How do you grip a surface where long, flexible, positively charged side chains sit beside a sheet bearing aromatic rings? A binder has to pair charges and cover nonpolar patches without stranding polar groups. That is the problem posed by our target, the archaeal signal recognition particle 19 kDa protein.

Here is the target: MKDYDHNIIWLDYFNKTLSRKKGRRLPKDKCVFDPSLNELIESSKAAGLQPTETDDQARYPRRSYVRSGYIILEKKSSKTKILNKISEKLVAKRAKQSK

And here is our starting minibinder, 69 residues long: MSKKERIKLEDELDDFLSELHYYYKKKYGEPPEKYEWDLDENNNPYAKLYFRGKTYIIDSKDLEEMIKQ

Structure prediction before any mutation:
Amino acid sequence: MKDYDHNIIWLDYFNKTLSRKKGRRLPKDKCVFDPSLNELIESSKAAGLQPTETDDQARYPRRSYVRSGYIILEKKSSKTKILNKISEKLVAKRAKQSK
Amino acid sequence: MSKKERIKLEDELDDFLSELHYYYKKKYGEPPEKYEWDLDENNNPYAKLYFRGKTYIIDSKDLEEMIKQ
């Protein structure tokens, strides 16, 4: 994989309702049901990762009938590490809300 | 093909399609209208994308060159 100066983080990566083919990129136990882009932005910030861009109108290429959106992060570590950091905050926030 | 190998190929395809989307959005102000994508015989991703009424076939080498511009 080519190393870019940014990471594109799609909201659908964290959506427990999706198959991997439809956009989920993390195991289901590291995802939440129907997350919002605002939750992704807040979780990214909580992980110490400030988005440089957001686009709530963007359609994930493999699920192009829905505008789920993405955030852009500066490439400071691998995409896998960034996804796990964000996932940890997102799951923890949702767990607190459900109780 | 193992489950790990399949997931790796799917992640590589996702990164490829995501970078194509972002490239067009940044350069032209809007992403492609739709994508058709596949892996070639060596498992390298390529896409046929539709943009402003025309079709383009782009592989990973093409994308690398496009981004260097």

Every structure and outcome we discuss reflects a computed view of the interface, not a laboratory measurement. Mutations are always in the binder, and I flag the target's residues as we go.

## Position 19

Scoring arginine in place of Glu19 suggests poorer binding than the start. On the first helix, the glutamate lies against target His6 and hydrogen-bonds to it. Arginine turns to target Asp3 and Tyr4, while binder Asp15 loses its salt bridges to target Arg25 and Lys79. The new partners apparently cannot repay those losses.

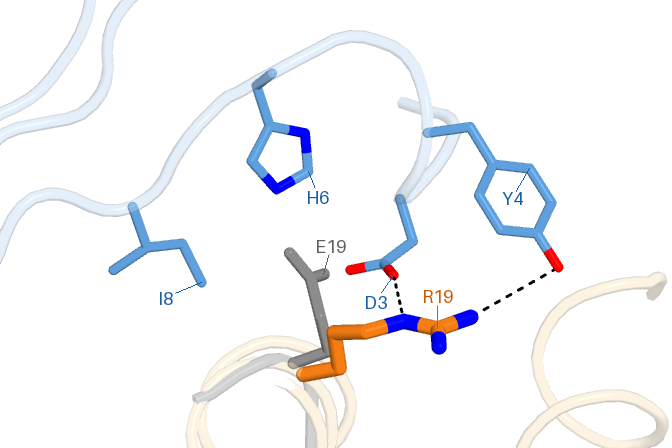
Arginine in place of Glu19 near target Asp3, Tyr4 and His6, with the old side chain gray, the new one orange and target residues blue. Only one of the repeated predictions is pictured each time, with dashes for its possible hydrogen bonds; the discussion ignores those that don't recur across predictions.

## Position 34

With phenylalanine in place of Lys34, binding is likely to be better. The lysine, on the first strand, has no lasting target contact. Phenylalanine takes over target Pro61 from binder Tyr35, and an aromatic face plausibly suits proline's nonpolar ring. This becomes the running best.

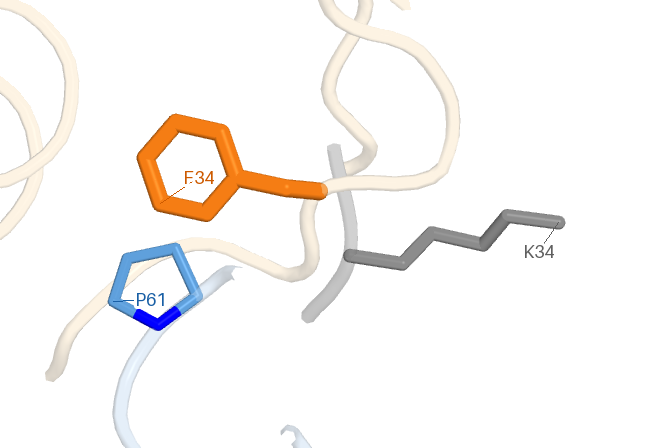
Phenylalanine in place of Lys34, with target Pro61.

## Position 13

For tyrosine in place of Leu13, the affinity forecast is a decline from the running best. Leucine rests against target Arg62, whereas tyrosine only grazes it, and binder Glu10 abandons that arginine for target Arg20. The larger ring may fit poorly here.

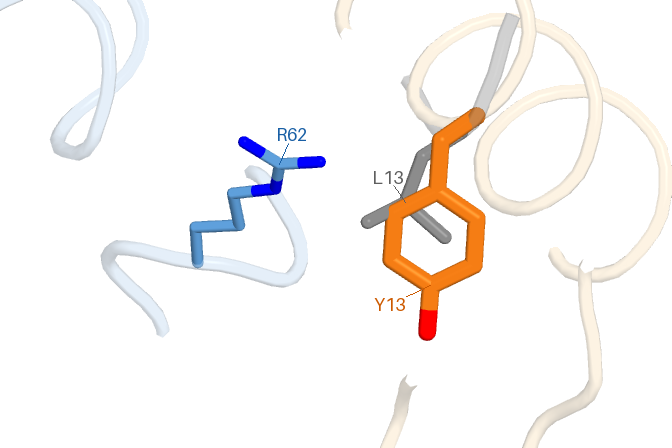
Tyrosine in place of Leu13, with target Arg62.

## Positions 19 and 34

We evaluate lysine in place of Glu19 with leucine in place of Phe34, and this candidate is predicted to bind more weakly. Leucine still covers target Pro61, but lysine loses target His6. That echoes the arginine result, though either mutation could contribute.

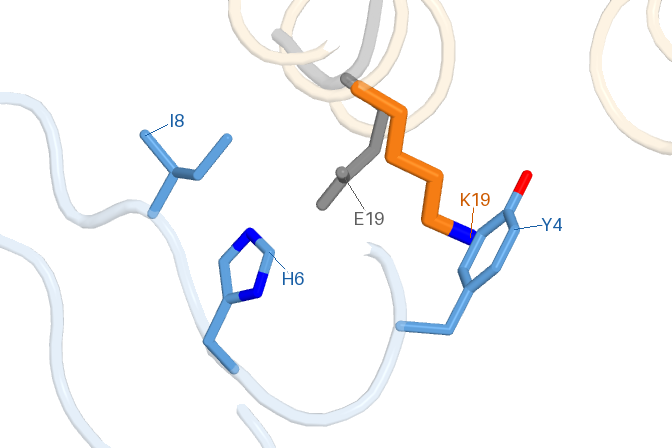
Lysine in place of Glu19, with target Tyr4, His6 and Ile8.

## Positions 12 and 38

Lysine in place of Glu12, with glycine in place of Asp38, is expected to raise affinity. Neither position steadily touches the target, before or after. Binder Asp14 gains packing against target Arg25, and binder Leu17 against target Arg62, so the benefit may be indirect. We carry both mutations forward.

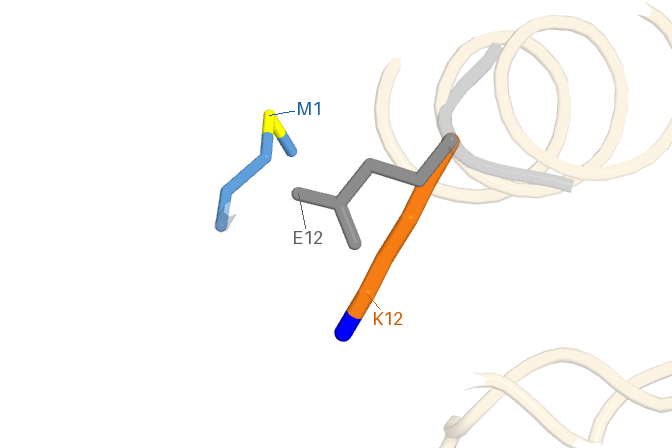
Lysine in place of Glu12, with target Met1.

## Position 65

With isoleucine in place of Glu65, the modelled interaction keeps the strength of the running best. Neither side chain engages the target from this spot on the second helix. Glu65 stays.

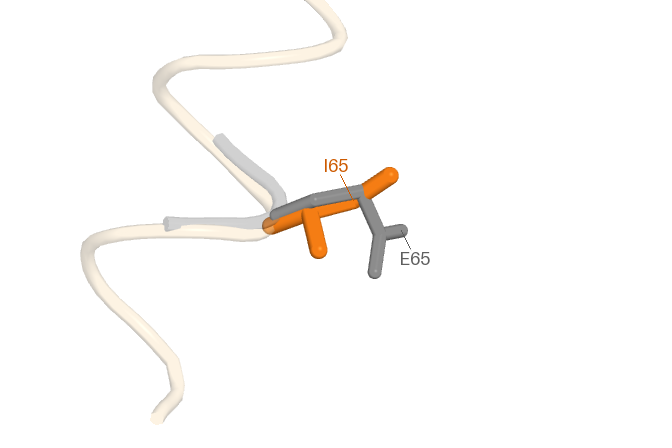
Isoleucine in place of Glu65, with no target residue near enough to draw.

## Position 21

Scoring tyrosine in place of His21 suggests essentially unchanged binding. Histidine touches target Trp10; tyrosine also reaches target Ala58, Pro61 and Tyr70. Broader contact need not mean better predicted binding, and we keep histidine.

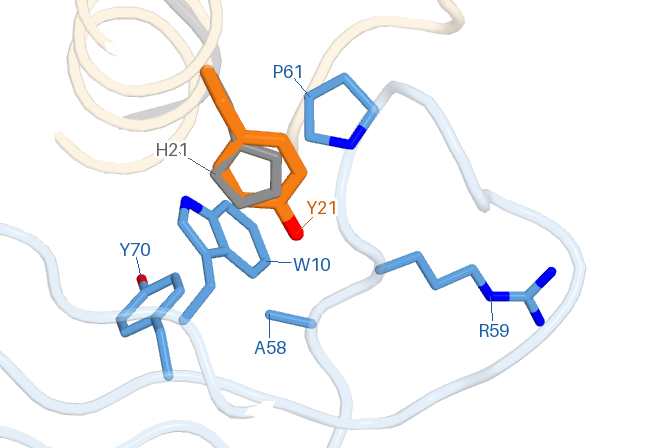
Tyrosine in place of His21, with target Trp10, Ala58, Pro61 and Tyr70.

## Position 11

If we put histidine in place of Asp11, binding is likely to be comparable. The salt bridge to target Arg25 goes, though histidine still leans on that residue. Neighboring binder acids may satisfy the charge well enough. Asp11 stays.

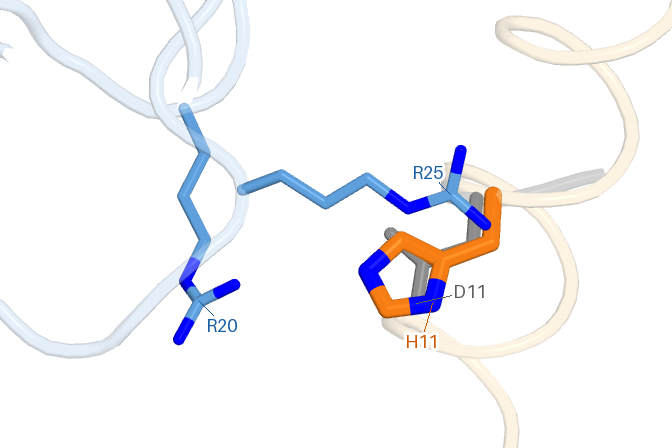
Histidine in place of Asp11, with target Arg20 and Arg25.

## Positions 10, 18 and 63

For isoleucine in place of Glu10, arginine in place of Ser18 and methionine in place of Leu63, the forecast is a steep decline in affinity. Isoleucine forfeits the salt bridge to target Arg62, while methionine settles against target Tyr4. Arginine loses serine's hydrogen bond to target Trp10 and, despite pairing with target Asp12, approaches the positive target Arg25. Repulsion and crowding are plausible, but no mutation is isolated.

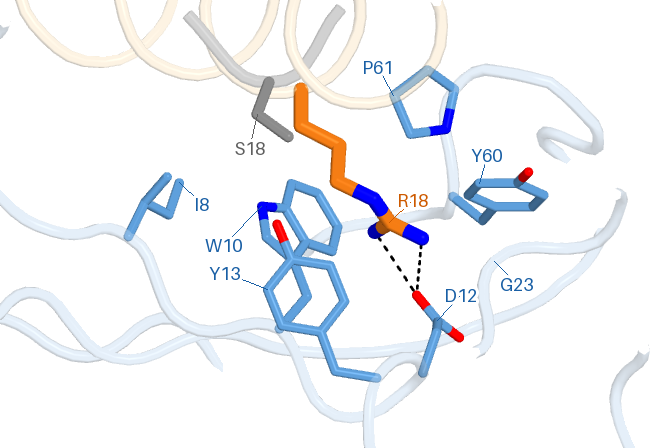
Arginine in place of Ser18, with target Trp10, Asp12, Tyr13 and Tyr60.

## Positions 7 and 11

We evaluate glutamate in place of Ile7 with tyrosine in place of Asp11, and predicted binding is weaker. Isoleucine's packing against target Arg20 dwindles to a glancing touch. Tyrosine hydrogen-bonds to that arginine but gives up the salt bridge to target Arg25. Since histidine loses that bridge harmlessly, lost packing or tyrosine's bulk seems the likelier cause.

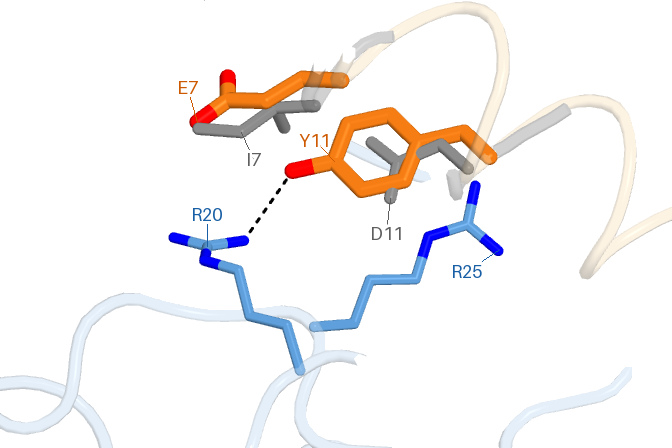
Tyrosine in place of Asp11 and glutamate in place of Ile7, with target Arg20 and Arg25.

## Position 22

Leucine in place of Tyr22 is expected to lower affinity. Both side chains nestle against target His6, Ile8 and Ile72, but only tyrosine hydrogen-bonds to target Glu53. This patch of sheet seems to reward a ring with a polar tip.

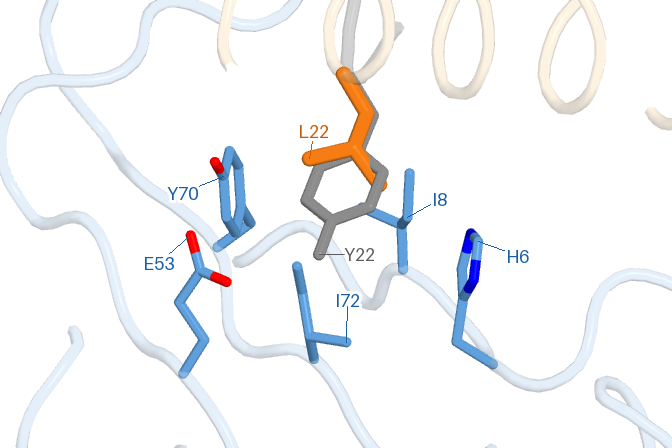
Leucine in place of Tyr22, with target His6, Ile8, Glu53 and Ile72.

## Positions 7 and 19

With glutamine in place of Ile7 and tryptophan in place of Glu19, the modelled interaction loses a great deal of strength. Glutamine maintains contact with target Arg20. Tryptophan touches target Tyr4 but loses target His6, and binder Ser18 slips off target Ile8. Suspicion again falls on position 19, without proof.

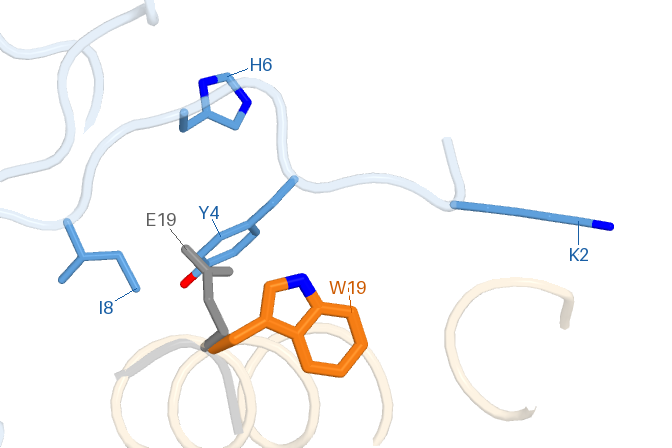
Tryptophan in place of Glu19, with target Tyr4, His6 and Ile8.

## Positions 16, 39 and 58

Scoring leucine in place of Phe16, phenylalanine in place of Leu39 and valine in place of Ile58 suggests better binding. None of these residues, old or new, holds a target contact, and binder Ser18 loses its packing against target Ile8. The contacts do not explain the gain; perhaps the binder repacks internally. All three join the running best.

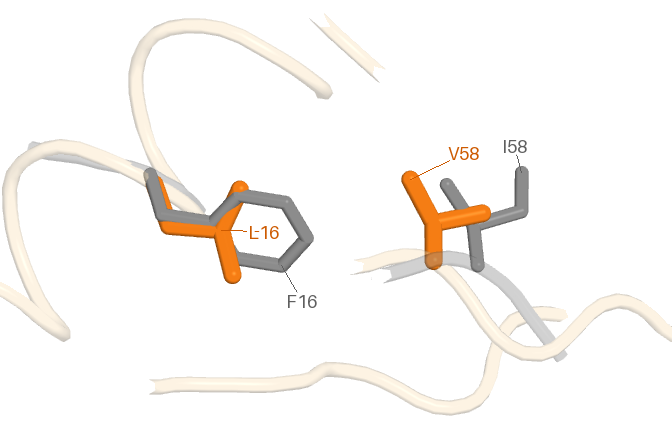
Leucine in place of Phe16 and valine in place of Ile58, with no target residue near enough to draw.

## Position 10

If we put tyrosine in place of Glu10, binding is likely to be poorer. A salt bridge to target Arg62 gives way to packing against target Lys21. Although binder Trp37 picks up target Pro61, the charge pair appears to be worth more.

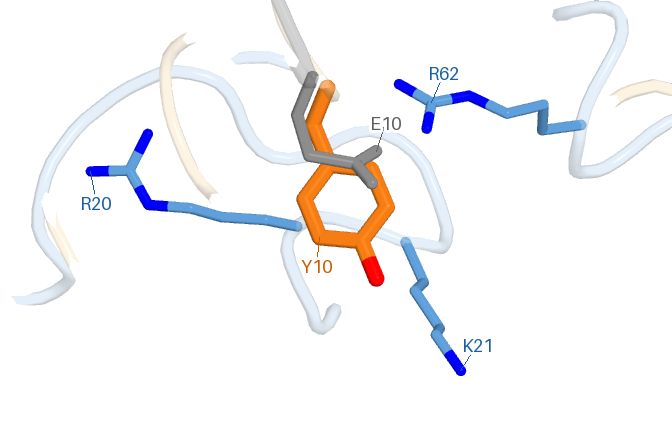
Tyrosine in place of Glu10, with target Arg20, Lys21 and Arg62.

## Positions 19, 22 and 34

For phenylalanine in place of Glu19, histidine in place of Tyr22 and lysine in place of Phe34, the forecast is a large drop in affinity. Position 19 trades target His6 for target Tyr4. The new histidine hydrogen-bonds to target His6 but misses target Glu53 and Ile72, and lysine lets go of target Pro61. Three apparently useful contacts suffer together.

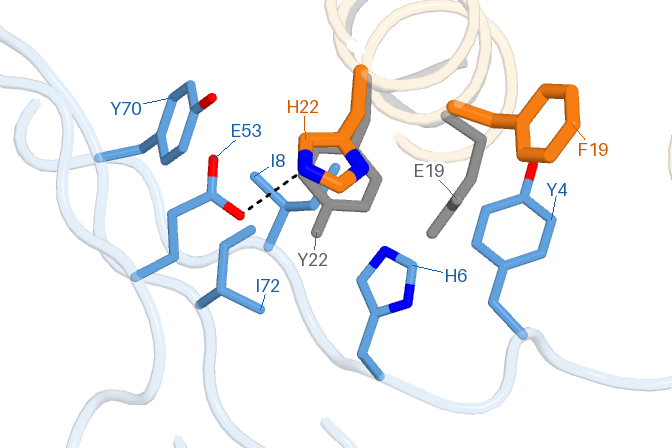
Histidine in place of Tyr22 and phenylalanine in place of Glu19, with target Tyr4, His6 and Glu53.

## Positions 7, 21 and 22

We evaluate glutamate in place of Ile7, tryptophan in place of His21 and isoleucine in place of Tyr22, and predicted binding is far weaker. Glutamate pairs with target Arg20, and tryptophan spreads over the patch that tyrosine reaches from position 21. But isoleucine retains only target Ile8, and binder Asp15 and Glu19 lose their bonds to target Lys79 and His6, respectively. The losses seem to dominate.

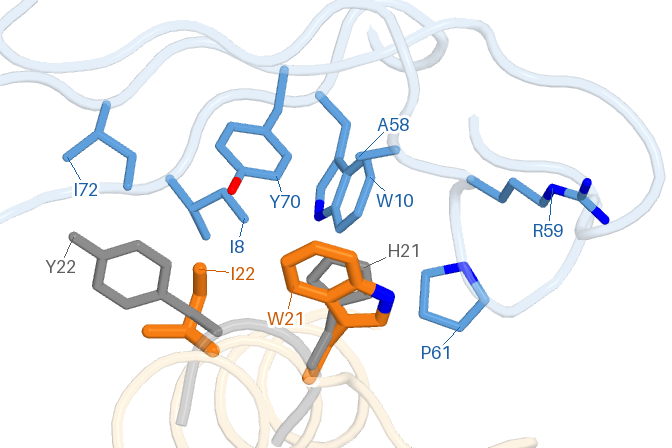
Tryptophan in place of His21 and isoleucine in place of Tyr22, with target Ile8, Trp10, Pro61 and Tyr70.

## Positions 10 and 21

Valine in place of both Glu10 and His21 is expected to lower affinity. Position 21 keeps target Trp10 and adds target Pro61, but target Arg62 loses the salt bridge from position 10 and the packing from binder Leu13. That fits the other replacements of Glu10.

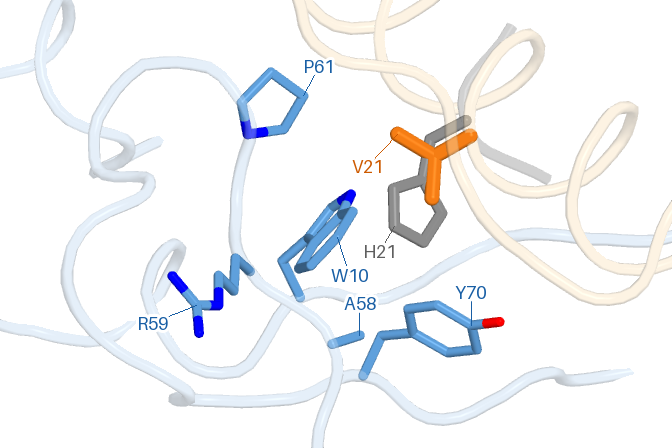
Valine in place of His21, with target Trp10 and Pro61.

## Positions 14 and 37

With methionine in place of Asp14 and glutamine in place of Trp37, the modelled interaction loses strength. Glutamine preserves contact with target Arg62. Aspartate hydrogen-bonds to target Tyr13 and Tyr60 and pairs with target Arg25 and Lys79, whereas methionine merely rests on target Arg20. Losing that network is the probable cost, although glutamine may contribute.

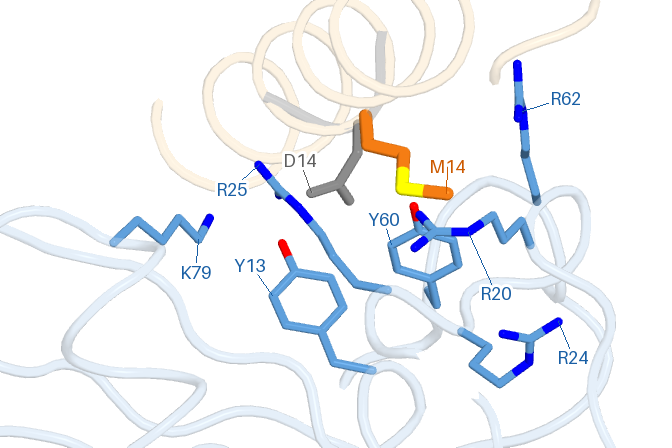
Methionine in place of Asp14, with target Tyr13, Arg20, Arg25, Tyr60 and Lys79.

## Positions 18, 26 and 37

Scoring arginine in place of Ser18, asparagine in place of Lys26 and glutamate in place of Trp37 suggests much poorer binding. The original residues hydrogen-bond to target Trp10, pair with target Glu53 and lie against target Arg62, respectively. This candidate cannot be placed reliably on the target, so its new contacts are unknown.

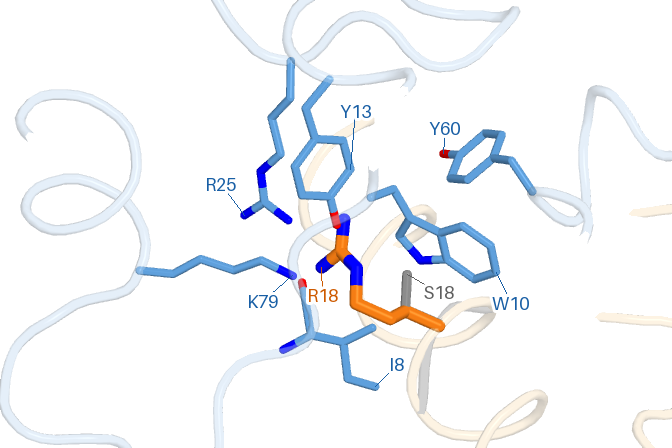
Arginine in place of Ser18, laid onto the earlier design's pose, with target Trp10, Tyr13, Arg25 and Tyr60.

## What this target wants

The overall best design carries Lys12, Leu16, Phe34, Gly38, Phe39 and Val58. Its interface is confidently modelled, and it is predicted to bind far better than the start.

Here is its sequence: MSKKERIKLEDKLDDLLSELHYYYKKKYGEPPEFYEWGFDENNNPYAKLYFRGKTYIVDSKDLEEMIKQ

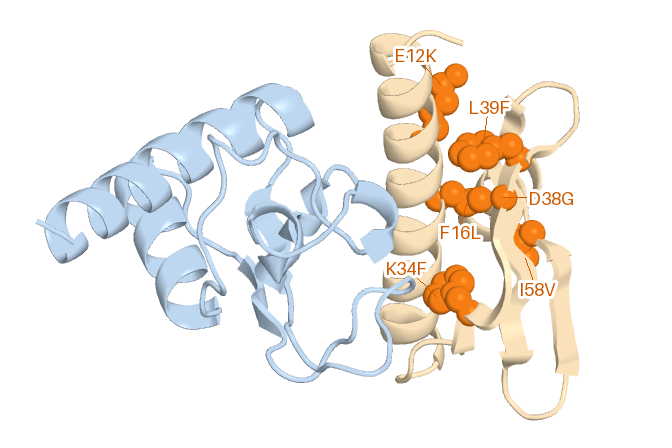
The final complex, with the target pale blue, the binder pale orange and side chains that differ from the start as orange spheres.

The predictions favor a first helix that offers acids to the target's basic side: Glu10 for target Arg62, and Asp14 and Asp15 for target Arg25 and Lys79. Farther along, they favor Glu19 for its hydrogen bond to target His6, and Tyr22 for covering the sheet while reaching target Glu53. A small, polar Ser18 also looks preferable, though it is only ever changed alongside other residues.

Around these, the predictions favor nonpolar packing, notably Leu13 against target Arg62 and Phe34 against target Pro61. Binder positions 11, 21 and 65 allow some latitude, and combined mutations away from the interface can help. What they discourage is positive or bulky side chains at 18 and 19, and trading a well-placed polar partnership for extra surface contact.